The target was glutaredoxin from Gammaproteobacteria.

Target sequence: MRLTLFQRDHCHLCDLAYEVLVAAGVPDFDPVWIDGDAALEALYGMRIPVLRREDTAAELDWPFAADAVRQFLATS

Starting antibody Fv, with VH and VL each numbered sequentially: VH: QVQLVQSGAEVKKPGASVKVSCKAFGYTSTNYDVHWVRQAPGQGLEWVGWIPRIGGFKLYAQKFQGRVTMTRDTSISTAYMELSRLRSDDTAVYYCARTSPSSRFVLLFYWGQGTMVTVSS VL: DIQMTQSPSSVSASVGDRVTIACQASQSVSIKLNWYQQRPGKAPQLLIYKASNLQSGVPSRFSGSGSGTDFTLTINSLQPEDFATYYCQQDKILPLTFGGGTKLEIK

Computed backbone of the complex, before any changes:
Amino acid sequence: MRLTLFQRDHCHLCDLAYEVLVAAGVPDFDPVWIDGDAALEALYGMRIPVLRREDTAAELDWPFAADAVRQFLATS
Amino acid sequence: QVQLVQSGAEVKKPGASVKVSCKAFGYTSTNYDVHWVRQAPGQGLEWVGWIPRIGGFKLYAQKFQGRVTMTRDTSISTAYMELSRLRSDDTAVYYCARTSPSSRFVLLFYWGQGTMVTVSS
Amino acid sequence: DIQMTQSPSSVSASVGDRVTIACQASQSVSIKLNWYQQRPGKAPQLLIYKASNLQSGVPSRFSGSGSGTDFTLTINSLQPEDFATYYCQQDKILPLTFGGGTKLEIK
């Protein structure tokens, strides 16, 4: 399963998301920095950090805890 | 003004390990991402991996997966990269690089002076 | 991974010449493309970020352009101190990837 974390440089909430993903046992993800990308800023700028499943295009918006992440990944 | 100072050059035999340090001076915050980049003699730049400013997550380039470990000691403002099971094609200058505190981008603005690691029999 | 292809691999030019270096990404990086200068025996130094923004202290003879997959570094009125190797690098996603470099030699 491919996961993307949309984030911003200098982002406190993004730091917390990293800790949550570690606690949830996420093995890896693709970090994407939206800074300076007009299309990504429009889509995610007010929502970051956002976790997206690339297999389903489903998204999990902040705030999320480890249980919510595990449930999100378990959904078919 | 941030200065990154790396540990000195190392000569190693195949199969050994090396641990390179990168100490930050002039700005004491440890809240920056650290990237490691290497350059074989006469070759281009190759990203080795990244350790984010917070959390326990690390990401390594696929070719180094299982052989590289990146850590930090925030009490002394120092990042480390350890590479094990060294091969002759690991001979390179290893750089640490950090982003600026005022940057809103993943910019490799501050670079260490580089650490030459030579692997020969 | 996003592959960065850089051309030419080397160029020889005279002081005062205009030099253009190309960089191509295997998929769009939007404007998340940086240029570095590396002098022999030294670490790389940031020249240009976000495709076209000059880093503080970089001479105005340097310029960058492009977006998406195709990018250009231009040096107008080449100076002797511009002898170096130049690298493009995308920072849209990890792993960070660099072009193969362009070695600029001054005649």

Nothing was measured experimentally; all structures and binding effects were computational predictions.

Trial 1. For the VH G55N and VH S103R variant, predicted binding was worse than for the starting design, which remained the template. The mutations put an amide in CDR-H2 and a positive charge in CDR-H3. Neither design could be placed reliably on the target, so contacts offered no explanation.

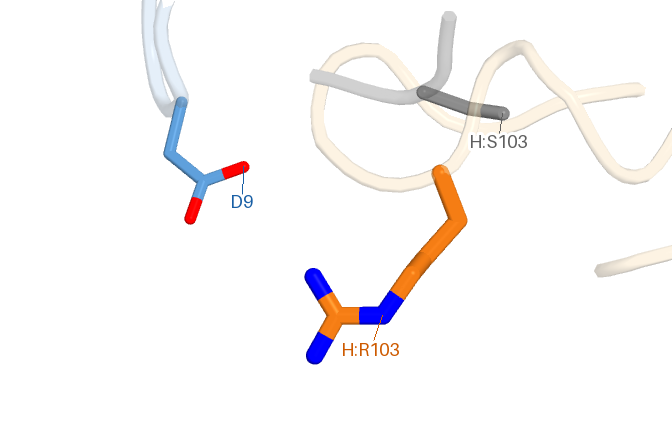
VH S103R near target D9, with the old binder laid onto the new pose (old side chain gray, new orange, target residues blue). Here and below, any dashes link polar atoms that lie close in one sampled model; some don't hold up in repeat predictions, and the text doesn't count them.

Trial 2. With VL L94Y, predicted binding went down. The larger, aromatic side chain in CDR-L3 left the binding mode just as uncertain, and leucine was kept.

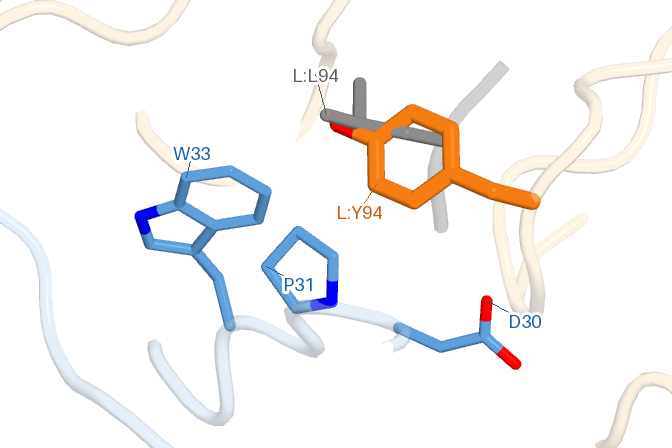
VL L94Y with target D30, P31 and W33.

Trial 3. The VH R53Y form was predicted to perform worse than the template. It removed a positive charge from CDR-H2, but neither form had a trustworthy pose from which to read the cause.

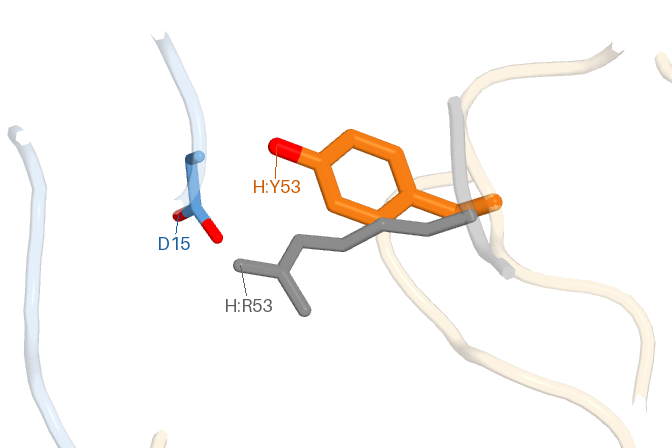
VH R53Y near target D15, with the old binder laid onto the new pose.

Trial 4. The VH S102E variant bound better in the prediction and became the template. The Fv now had a credible pose, in which this CDR-H3 glutamate grazed target H10. An acid can pair favorably with histidine, though so faint a contact hardly explained the gain.

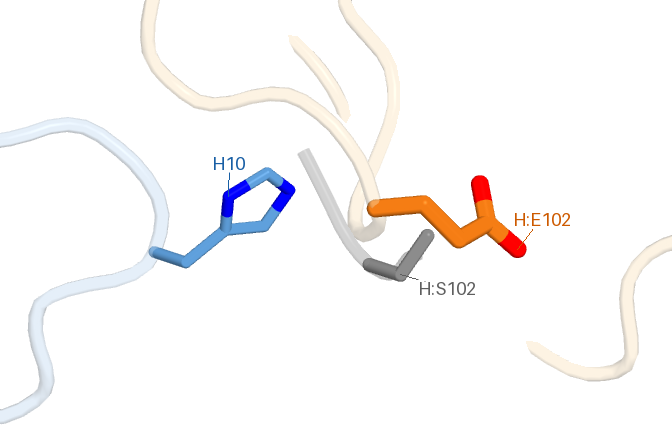
VH S102E beside target H10.

Trial 5. Set against the template, VH F57Y with VH L107Y was computed to be worse. VH F57 had rested against target L21, V22 and the V26 to F29 loop, and VH L107 against target W33. The variant lost its defined pose. Added polarity or bulk may have suited these largely nonpolar surfaces poorly, but the effects could not be separated.

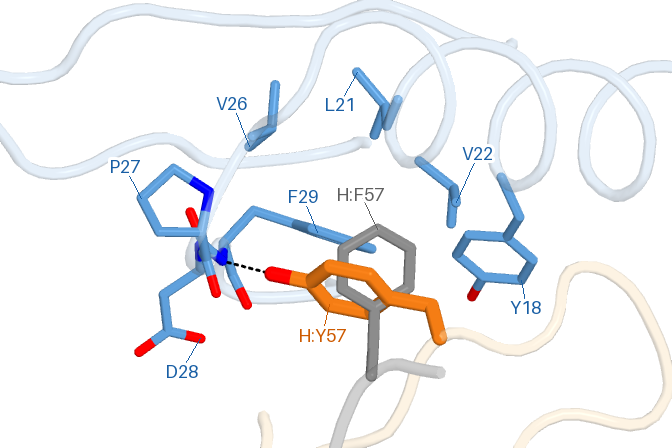
VH F57Y with target Y18, L21, V22 and V26 to F29.

Trial 6. For VH I54R with VH E102D, the predicted interface was weaker. VH I54 had lain against target D15 and Y18; arginine kept D15 and formed a salt bridge with target E19, but left Y18. The shorter VH D102 lost the touch on target H10. Elsewhere, VH R53 settled against target D15 and VH W50 left target F29. Either mutation could have been responsible.

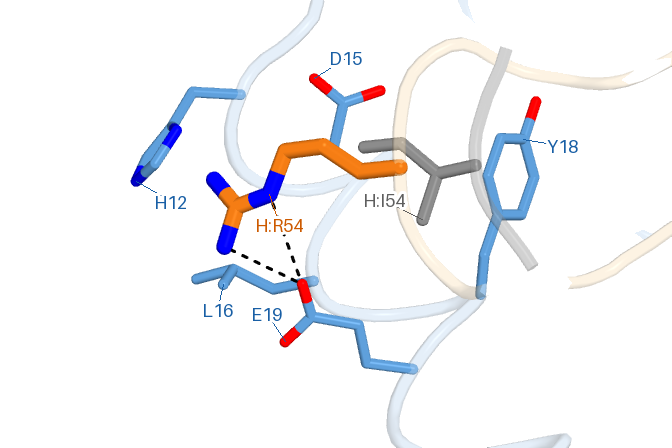
VH I54R with target D15, Y18 and E19.

Trial 7. When VH L59Q was made, predicted binding stayed about level, and the template was unchanged. Leucine had skimmed target D30, whereas glutamine hydrogen-bonded to the backbone of target F29. VH W50 lost contact with target F29 and P31, which may have offset the new bond.

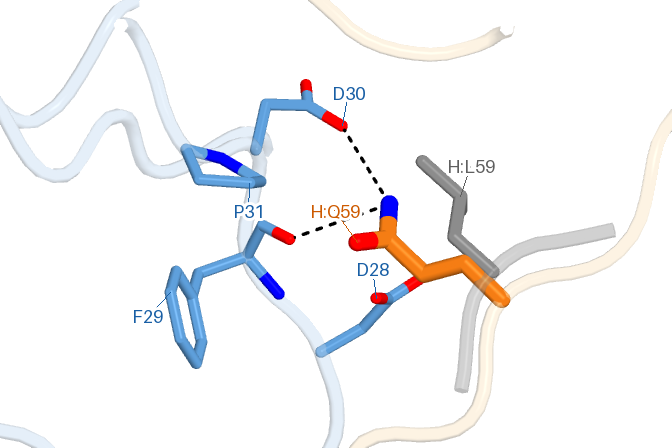
VH L59Q with target D28 to P31.

Trial 8. The VH F105Q form was modelled on a par with the template and was not carried forward. Phenylalanine had leaned on target D35, while glutamine only brushed target D9. VH V106 replaced VH L107 against target W33, VH W50 left target F29, and VL K32 lost its hydrogen bond to the target D35 backbone. The interface seemed able to rearrange at little net cost.

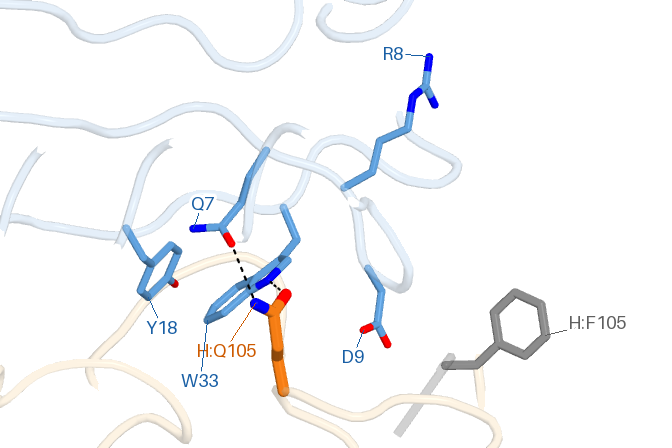
VH F105Q near target D9, Y18 and W33, with the old binder laid onto the new pose.

Trial 9. The VH R53K variant was expected to bind worse. Arginine had formed a salt bridge with target D15, and lysine gave no dependable pose. Since tyrosine had also fared worse, the position probably needed the reach and hydrogen-bonding geometry of arginine as well as its charge.

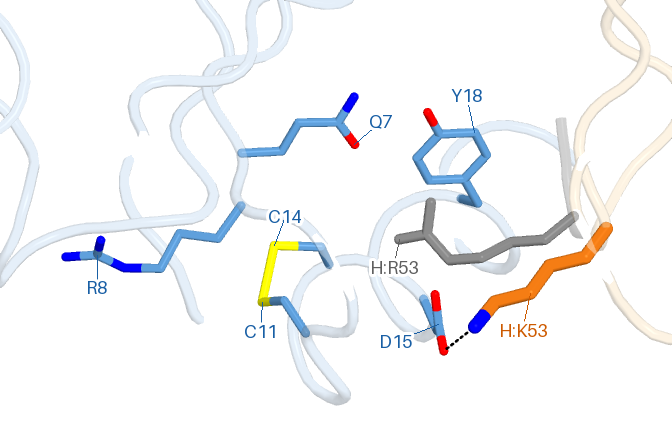
VH R53K with target C14, D15 and Y18.

Trial 10. Relative to the template, VH L107I was computed to be far worse. Leucine had contacted target W33, and with isoleucine the placement became uncertain. Branching nearer the backbone may have disturbed CDR-H3, since size and hydrophobicity were nearly unchanged.

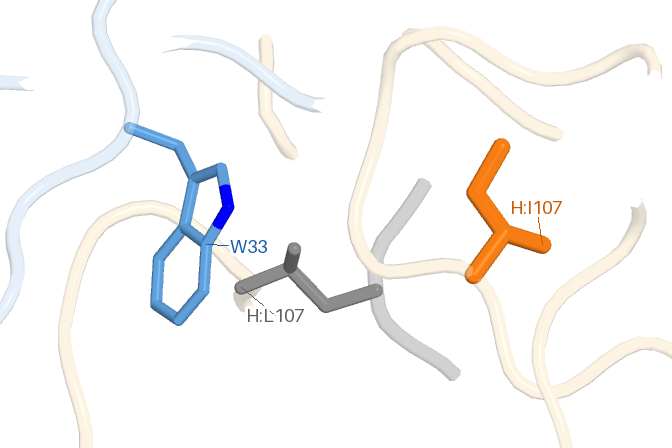
VH L107I beside target W33.

Trial 11. For the VH F57R variant, predicted binding was far weaker. The ring that had covered target L21, V22 and the adjoining loop gave way to a flexible, charged chain, and no reliable pose remained. Burying a charge there was probably costly, even with target D28 nearby.

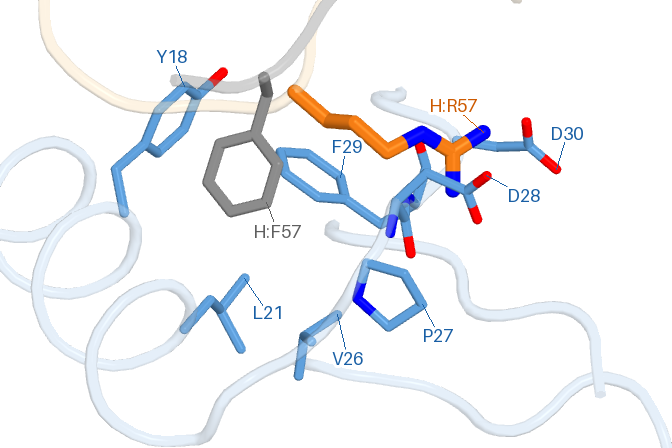
VH F57R near target Y18, L21 and V26 to D30, with the variant laid onto the earlier design's pose.

Trial 12. With VH F105H and VL S30K, predicted binding fell sharply. In the template, VH F105 met target D35 and VL S30 just reached target D37; the variant had no settled pose. The earlier tolerance of VH F105Q cast some suspicion on the lysine, but neither mutation was tested alone.

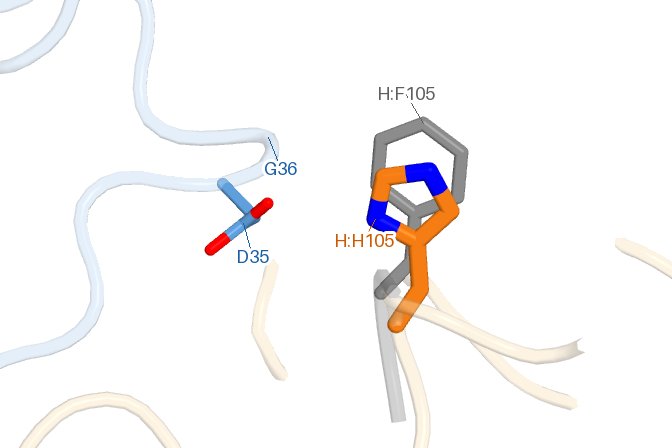
VH F105H with target D35 and G36.

Trial 13. The form carrying VH R104P and VL K92E was predicted to perform far worse than the template. VH R104 had sat near the like charge of target R8, and VL K92 had lightly touched target P31 to W33, D37 and L40. The variant could not be placed with confidence. Proline may have distorted CDR-H3, or glutamate may have been repelled by target D37.

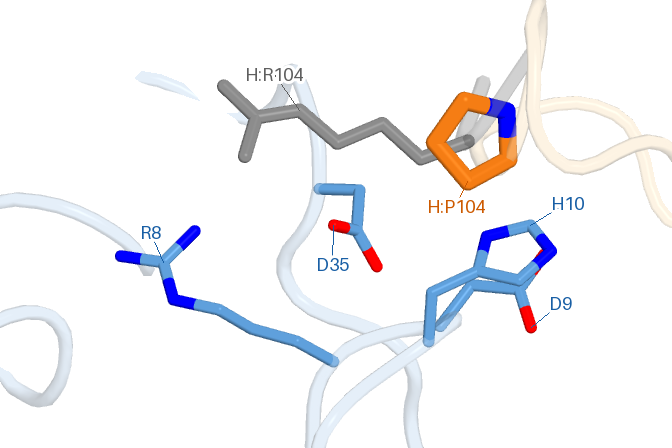
VH R104P near target R8, D9, H10 and D35, with the variant laid onto the earlier design's pose.

Trial 14. The VL S30H variant bound far worse in the model. Serine had made only glancing contact with target D37, yet histidine left the pose unresolved. Together with the lysine variant, this suggested that CDR-L1 needed a small residue here.

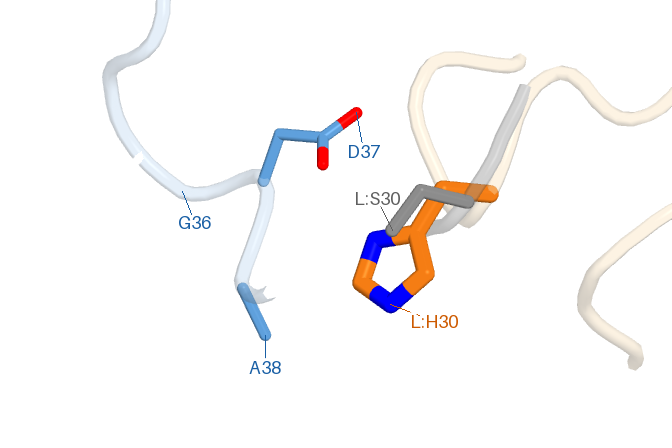
VL S30H with target G36, D37 and A38.

Trial 15. Compared with the template, VH S103I was computed to be better and was carried forward. Serine had grazed target D9, and isoleucine grazed both D9 and H10. These marginal contacts explained little, though the branched side chain may have steadied CDR-H3.

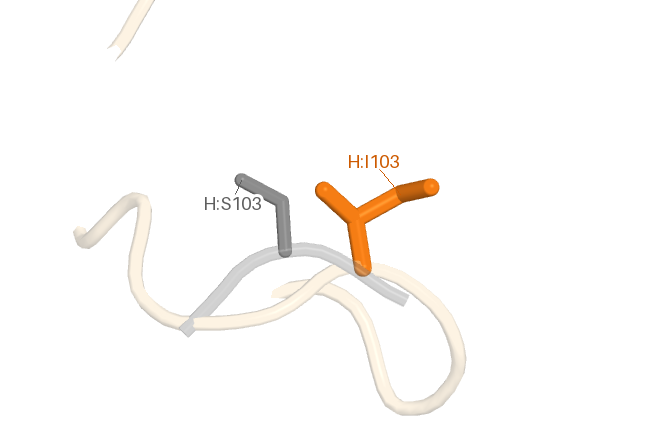
VH S103I, with no target residue close enough to be drawn.

Trial 16. For VH P101E with VH F109A, predicted binding was far better, and this variant became the template. The backbone of VH P101 had hydrogen-bonded to target H10, whereas glutamate held no steady contact, nor did either residue at VH 109. The pose shifted: VH W50 and VH F105 came against target Y18, and VH R104 formed a salt bridge with target D15. VH W50 left target F29 and P31, and VH S100 lost its backbone hydrogen bond to target H10. The gain was probably indirect, through a reshaped CDR-H3, and could not be assigned to either mutation.

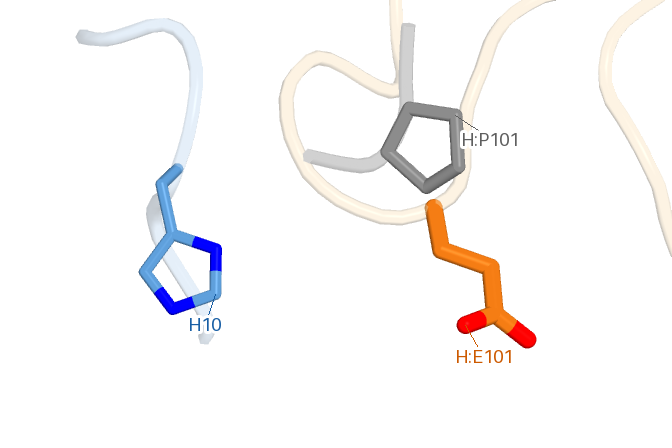
VH P101E near target H10.

Trial 17. When VH V106N was made, predicted binding dropped steeply, and valine was kept. Both side chains lay against target W33, but a polar amide was probably a poorer partner for the indole ring. VL K92 also lost a hydrogen bond to the target W33 backbone while moving against target D37.

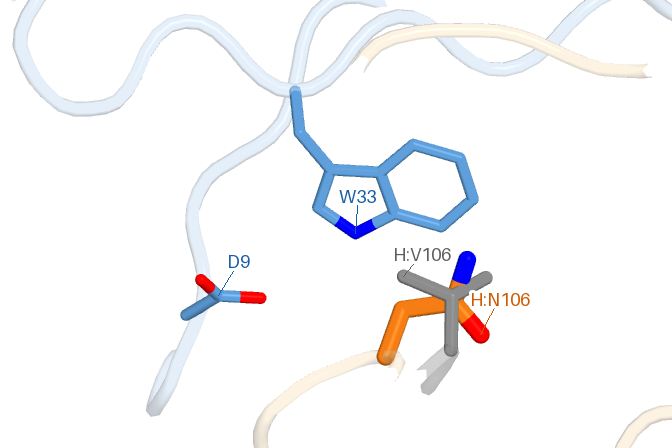
VH V106N with target D9 and W33.

The best design came from trial 16 and carried VH P101E, S102E, S103I and F109A. It was predicted to bind far better than the start, with a confidently modelled interface.

Final sequence: VH: QVQLVQSGAEVKKPGASVKVSCKAFGYTSTNYDVHWVRQAPGQGLEWVGWIPRIGGFKLYAQKFQGRVTMTRDTSISTAYMELSRLRSDDTAVYYCARTSEEIRFVLLAYWGQGTMVTVSS VL: DIQMTQSPSSVSASVGDRVTIACQASQSVSIKLNWYQQRPGKAPQLLIYKASNLQSGVPSRFSGSGSGTDFTLTINSLQPEDFATYYCQQDKILPLTFGGGTKLEIK

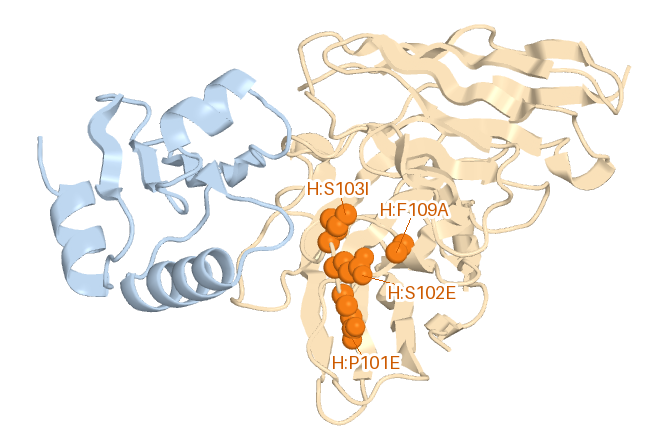
The final complex, with the target pale blue, the binder pale orange and side chains that differ from the start as orange spheres.

Overall, the predictions favored nonpolar cover for target Y18 and W33. VH W50 and F105 reached both, although glutamine had been tolerated at VH 105 before the pose shifted. VH P52, I54 and F57 gathered around target Y18, with VH F57 extending to target L21, V22 and F29. VH V106 met target W33, while VL I93 and L94 met target V32 and P31.

Around that core, they favored positive side chains facing the target's acids: VH R53 and R104 at target D15, VL K32 and K50 at target D9, and VL K92 at target D37, with further hydrogen bonds from that lysine to the target W33 backbone. In CDR-H3 they preferred VH E102, I103 and L107 and the E101 and A109 pair, despite little direct contact in the final pose.

They disfavored a charge at VH 57, an amide at VH 106, isoleucine at VH 107 and bulk at VL 30, along with tyrosine at VL 94 and the replacement of VH R53, even by lysine.